Q: The target is a HEPN domain-containing protein from Clostridium, with this sequence: MERKVFIEGKNKSEQAYIGWESEELYLIGVKDGYKSSADDLLDKAILEGHKNRIDILDKYIFPIMFLYRHSIEISLKLIYRRVNGKIPTGHNLMTLWDRVDKDVLNLLNNDIKLKKLEEKYNTKIYRLNIDKKLLNEIKNLIKELQGIDSNGDVWRYLINKNGDLYFNKWKFIDYPNLKNTINYIYEFLDGLYCEVDEILVVRKS

The starting binder is a nanobody: QLQLVESGGGLVQAGGSMRLSCAASRNIRTYTVGWHRQAPGKQRELVAKIRKDDTYYADSVKGRFTISRDNTKNTVYLQMNSLKVEDTAVYYCAAWSPVYNKEYWGQGTQVTVSS

Where do they meet?

A: Every structure and binding effect here is a prediction drawn from modelled interfaces, not a measurement. The site combines a target loop, Tyr126 to Ile130, with a helical surface where acidic Glu187, Asp190, Glu195 and Glu198 lie among Tyr184, Phe188, Gly191 and Cys194.

Numbering runs sequentially along each chain, with no antibody scheme, so residues above 115 are always the target's. In the binder's CDR1, Arg26 forms a salt bridge with Glu195, Asn27 touches Glu198, and Thr30 rests on the helix. In CDR2, Arg51 and Lys52 pair with acidic side chains. In CDR3, Pro98 meets Glu187, while Val99 and Tyr100 both reach Ile130 and Glu195. This design is the first template, and any variant that outranks the template replaces it.

Q: What does p.Pro98Tyr do in CDR3?

A: It is predicted to leave binding about the same, so the template keeps proline. Tyrosine preserves the contact with target Glu187 and adds one with Tyr184, but that extra reach brings no evident benefit.

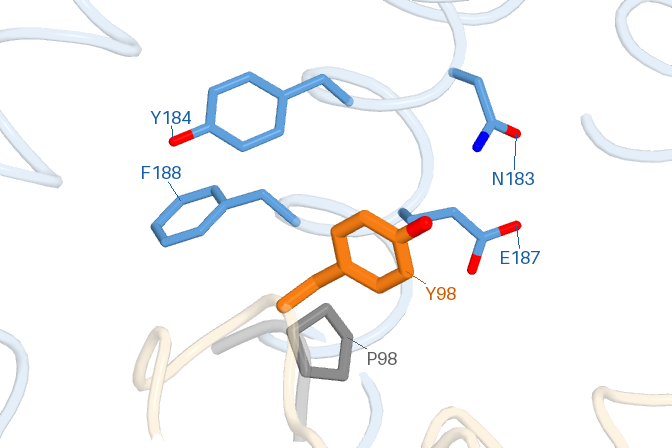
The edit p.Pro98Tyr, old side chain gray and new orange, with target Tyr184, Glu187 and Phe188 in blue. Only one of the repeated predictions is pictured each time, with dashes for its possible hydrogen bonds; some don't hold up in repeat predictions, and the text doesn't count them.

Q: And p.Arg51His, in CDR2?

A: This edit is predicted to improve binding, and His51 enters the template. Arginine lies against target Glu187 and forms a salt bridge with it. Histidine stays against the same residue but makes a hydrogen bond, which suggests that a compact polar ring suits this spot better than a long, flexible cation.

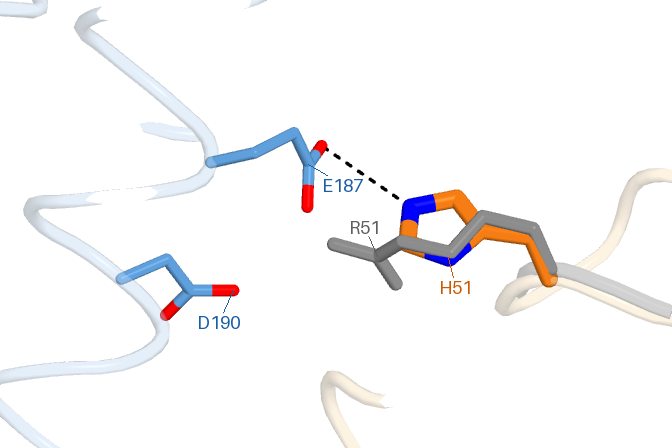
The edit p.Arg51His beside target Glu187 and Asp190.

Q: How does p.Val99Ile fare in CDR3?

A: It is predicted to be harmless but no better, and valine stays. Valine touches target Ile130, Gly191 and Glu195, and isoleucine extends to Phe188 and Leu192 as well. There seems to be room for another methyl group, with little reward for filling it.

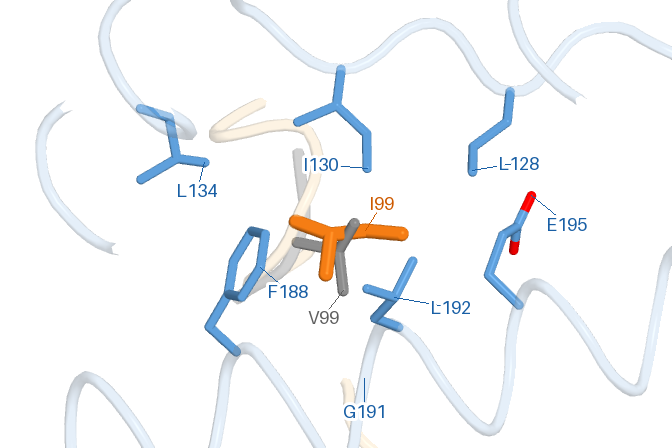
The edit p.Val99Ile among target Ile130, Phe188, Gly191, Leu192 and Glu195.

Q: What about p.Lys52Tyr in CDR2?

A: It is computed to be favorable, so Tyr52 joins His51 in the template. Lysine's salt bridges to target Glu187 and Asp190 give way to a ring that lies against Glu187 and hydrogen-bonds to Asp190. Covering surface while keeping a polar bond may be worth more here than the charge. Elsewhere, binder Arg26 trades a hydrogen bond to Tyr126 for contact with Glu198, and Pro98 eases away from Glu187.

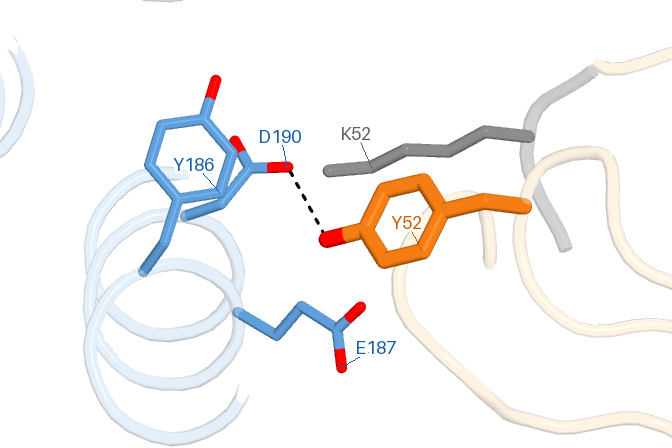
The edit p.Lys52Tyr with target Tyr186, Glu187 and Asp190.

Q: What happens with p.Arg26Phe in CDR1?

A: It is predicted to impair binding severely and is dropped. Arginine pairs with target Glu195 and leans on Glu198. The variant has no reliably modelled pose, so its contacts cannot be read, though a large nonpolar ring is plausibly a poor neighbor for two carboxylates.

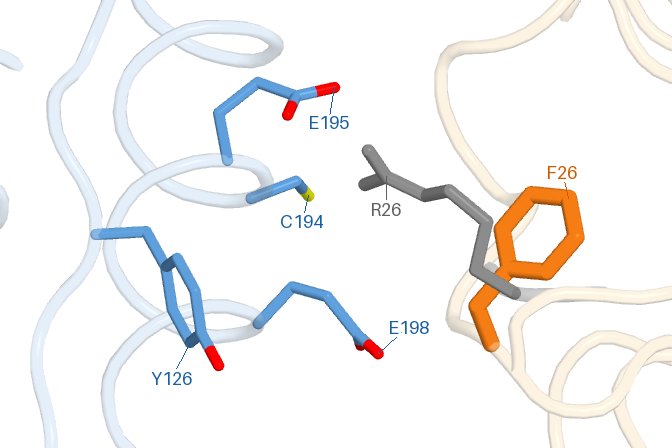
The edit p.Arg26Phe near target Tyr126, Glu195 and Glu198.

Q: How does p.His51Tyr compare with the template?

A: It is computed to be strongly unfavorable, and His51 remains. Tyrosine still touches target Glu187 but lacks histidine's hydrogen bond. Other binder contacts change too: Arg29 switches its salt bridge from Asp190 to Asp197, and Tyr31 loses a hydrogen bond to Glu195. The larger ring may unsettle polar contacts well beyond its own position.

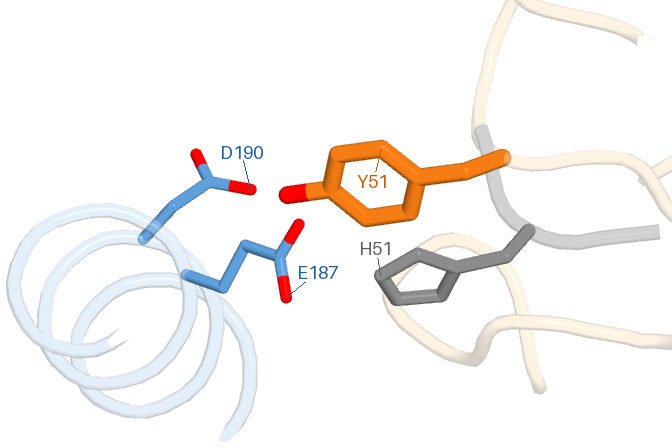
The edit p.His51Tyr next to target Glu187 and Asp190.

Q: What is the effect of p.Arg26Glu?

A: This variant is predicted to impair binding greatly, so the template holds. Where arginine engages target Glu195 and Glu198, glutamate finds no lasting partner, probably because like charges repel. The binder shifts, with its Arg29 moving from Asp190 to Glu198 and its Thr30 leaving Asp190 and Gly191.

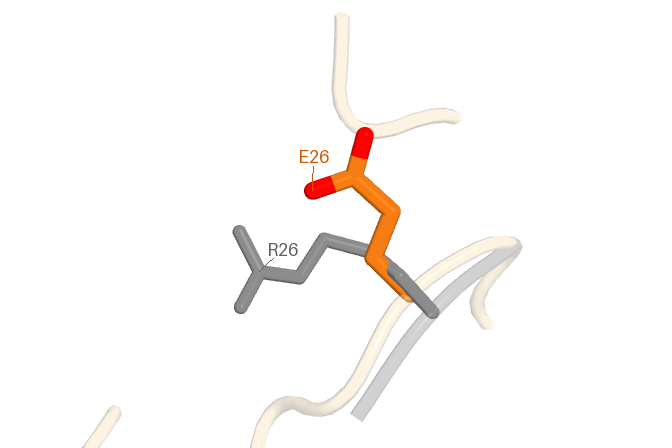
The edit p.Arg26Glu, with the old binder laid onto the new pose and no target residue near enough to draw.

Q: And p.Val99Lys?

A: It is predicted to be very harmful and is not kept. Valine sits between target Ile130, Gly191 and Glu195, whereas the lysine variant cannot be placed with confidence. A likely reason is that this spot is largely nonpolar, despite the acids nearby, and burying a long charged side chain is costly.

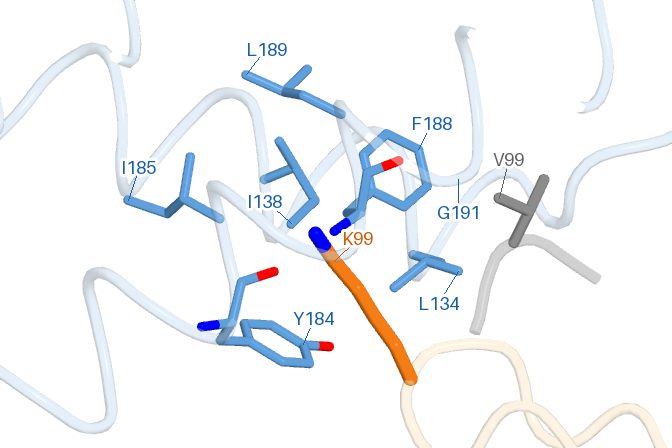
The p.Val99Lys variant laid onto the earlier design's pose, near target Leu134, Tyr184, Phe188 and Gly191.

Q: What comes of p.Pro98Leu?

A: The edit is predicted to be helpful, and the template now carries His51, Tyr52 and Leu98. Proline only grazes target Leu134, Glu187 and Phe188, while leucine settles against Tyr184, Glu187 and Phe188. Its branched aliphatic side chain appears to fit this partly aromatic patch better than the small proline ring.

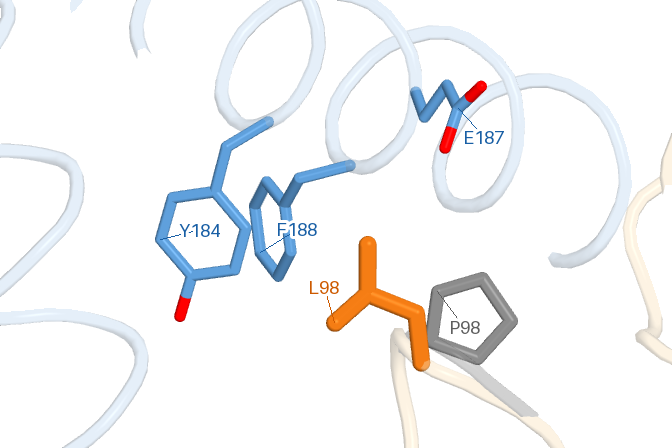
The edit p.Pro98Leu with target Tyr184, Glu187 and Phe188.

Q: How does p.Thr30Val turn out in CDR1?

A: It is computed to be highly unfavorable, so threonine stays. Thr30 lies against target Asp190, Gly191 and Cys194, and the variant yields no trustworthy pose. Valine is nearly the same size but has a methyl in place of the hydroxyl. That points to a role for the hydroxyl, although the contacts do not show what it is.

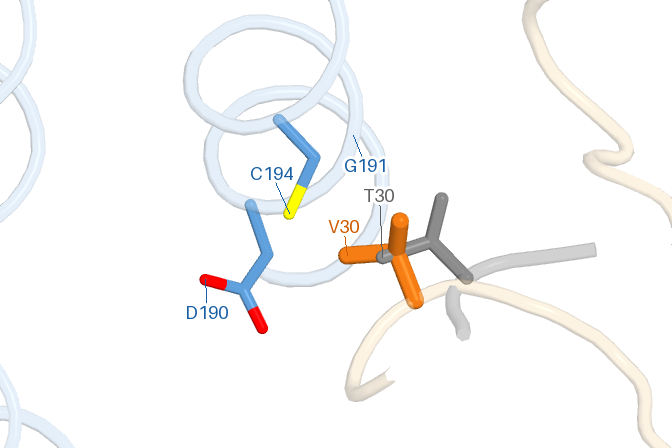
The edit p.Thr30Val beside target Asp190, Gly191 and Cys194.

Q: What does p.Leu98Ile change?

A: It is predicted to be neutral, and the template retains leucine. Both isomers contact target Tyr184, Glu187 and Phe188, so the patch seems indifferent to where an aliphatic side chain of this size branches.

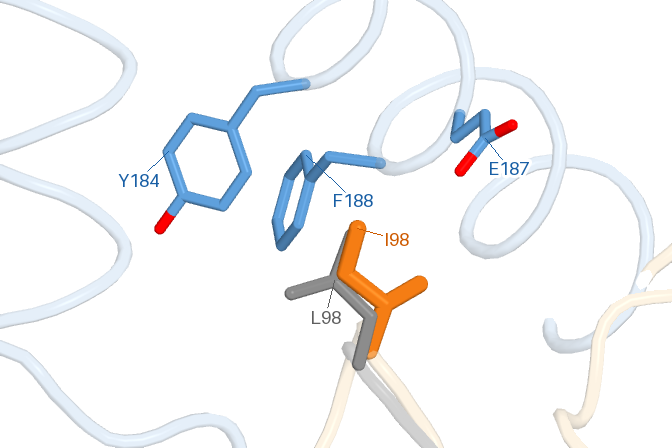
The edit p.Leu98Ile alongside target Tyr184, Glu187 and Phe188.

Q: And p.Leu98Asp at the same position?

A: That is predicted to impair binding sharply, and Leu98 is kept. Aspartate gives up leucine's contacts with target Tyr184, Glu187 and Phe188 and holds no stable ones of its own. The binder moves, and its Arg26 swaps Glu195 for Glu198 as a salt-bridge partner. A carboxylate probably suits neither the aromatic rings nor the charge on Glu187.

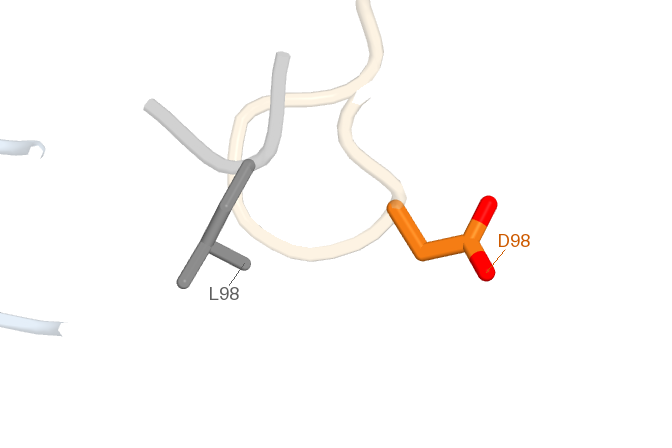
The edit p.Leu98Asp, with the old binder overlaid on the new pose and no target residue within drawing range.

Q: Where does p.Arg26Asn rank?

A: It is predicted to be harmless, about level with the template, which keeps arginine. Asparagine loses the salt bridge to target Glu195 but still touches Glu198, and binder Tyr31 gains contact with Glu195. The positive charge therefore looks dispensable when a neutral polar residue takes its place.

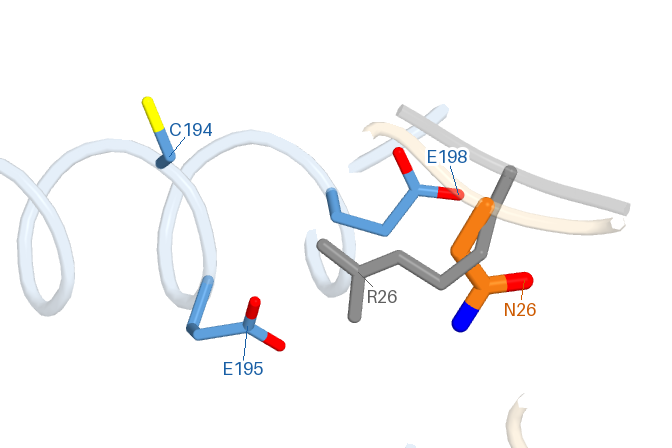
The edit p.Arg26Asn near target Cys194, Glu195 and Glu198.

Q: What about p.Arg29Lys, also in CDR1?

A: It is computed to be very unfavorable and is set aside. Arginine forms a salt bridge with target Asp190, while lysine merely brushes Cys194, and binder Tyr52 also stops resting against Asp190. Since the charge is unchanged, arginine's reach and broad guanidinium group are probably what count.

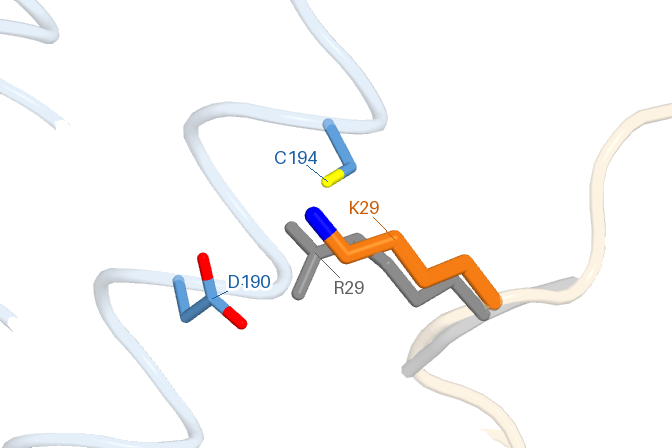
The edit p.Arg29Lys with target Asp190 and Cys194.

Q: How does p.Arg26His do?

A: It is predicted to make little difference to binding, so the template is unchanged. Histidine keeps the contact with target Glu198 without the bridge to Glu195. The backbone of binder Asn27 gains a hydrogen bond to Glu198 and Tyr31 settles against Glu195, which may offset the loss.

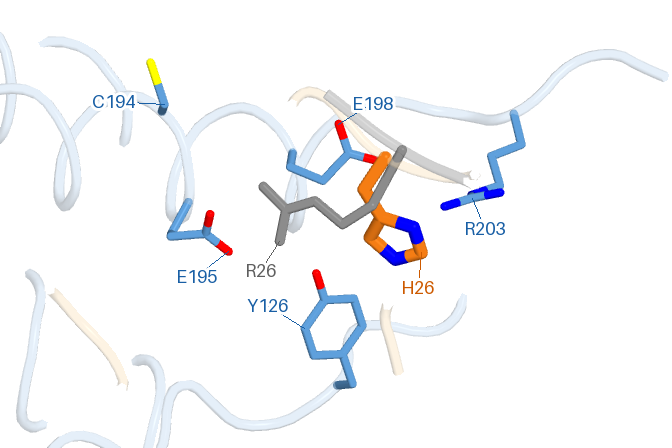
The edit p.Arg26His among target Tyr126, Glu195, Glu198 and Arg203.

Q: What follows from p.Val99Ala?

A: It is predicted to be severely harmful, and valine remains. In place of valine's close fit with target Ile130, Gly191 and Glu195, alanine only skims residues such as Ile130, Leu134 and Phe188. The pose changes, costing binder His51 its hydrogen bond to Glu187 and Leu98 its contact with Tyr184. Valine's bulk seems to help seat the whole interface.

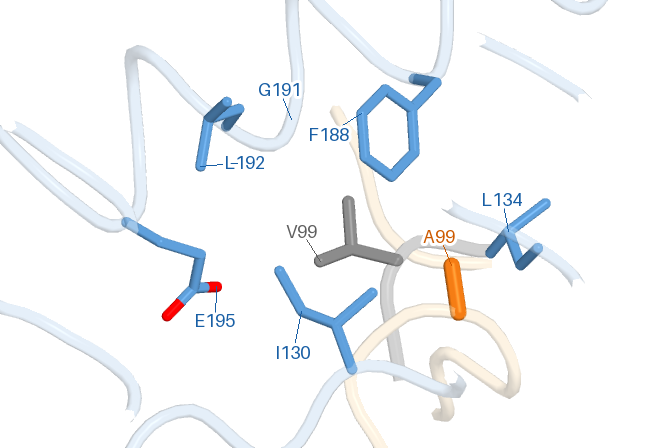
The edit p.Val99Ala amid target Ile130, Leu134, Phe188 and Gly191.

Q: And p.Arg29Gln?

A: This edit is predicted to impair binding by a wide margin, so Arg29 stays. The salt bridge to target Asp190 disappears, glutamine scarcely reaches Cys194, and binder Tyr100 loses contact with Asn129. Taken with the lysine variant, this suggests that neither polarity nor charge alone replaces arginine here.

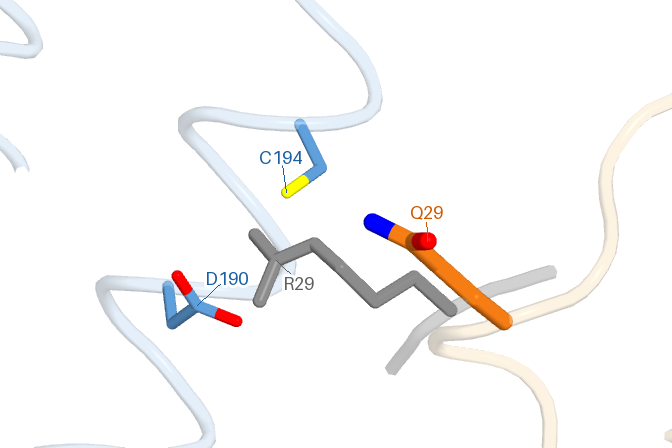
The edit p.Arg29Gln beside target Asp190 and Cys194.

Q: Which design ranks best overall?

A: The variant p.Arg51His/p.Lys52Tyr/p.Pro98Leu, which is predicted to improve binding greatly over the start and has a confidently modelled interface. Its sequence is: QLQLVESGGGLVQAGGSMRLSCAASRNIRTYTVGWHRQAPGKQRELVAKIHYDDTYYADSVKGRFTISRDNTKNTVYLQMNSLKVEDTAVYYCAAWSLVYNKEYWGQGTQVTVSS

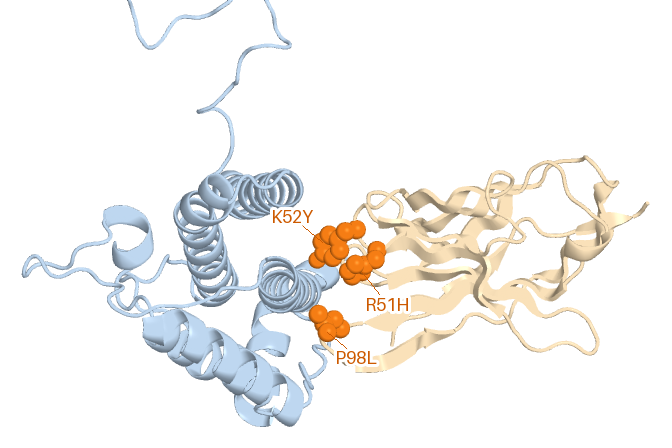
The whole final complex, target pale blue and binder pale orange, with side chains that differ from the start as orange spheres.

Q: What does this target want from a binder?

A: The predictions favor a nonpolar CDR3 anchor flanked by well-fitted polar contacts. In the binder, that means valine or isoleucine at 99, between target Ile130 and Gly191, and leucine or isoleucine at 98, against Tyr184 and Phe188. Around target Glu187 and Asp190, they favor the hydrogen-bonding rings of His51 and Tyr52 over the original cations, together with Arg29 and Thr30. Position 26 is more permissive, accepting arginine, asparagine or histidine. Binder Tyr31 and Tyr100 both hydrogen-bond to Glu195, though no variant tests their importance.

The predictions argue against acids at 26 or 98, phenylalanine at 26, tyrosine at 51, and lysine or alanine at 99. Even mild-looking replacements, such as lysine or glutamine at 29 and valine at 30, are computed to be strongly unfavorable. Acidic as this site is, the shape and hydrogen bonding of each side chain appear to matter more than positive charge alone.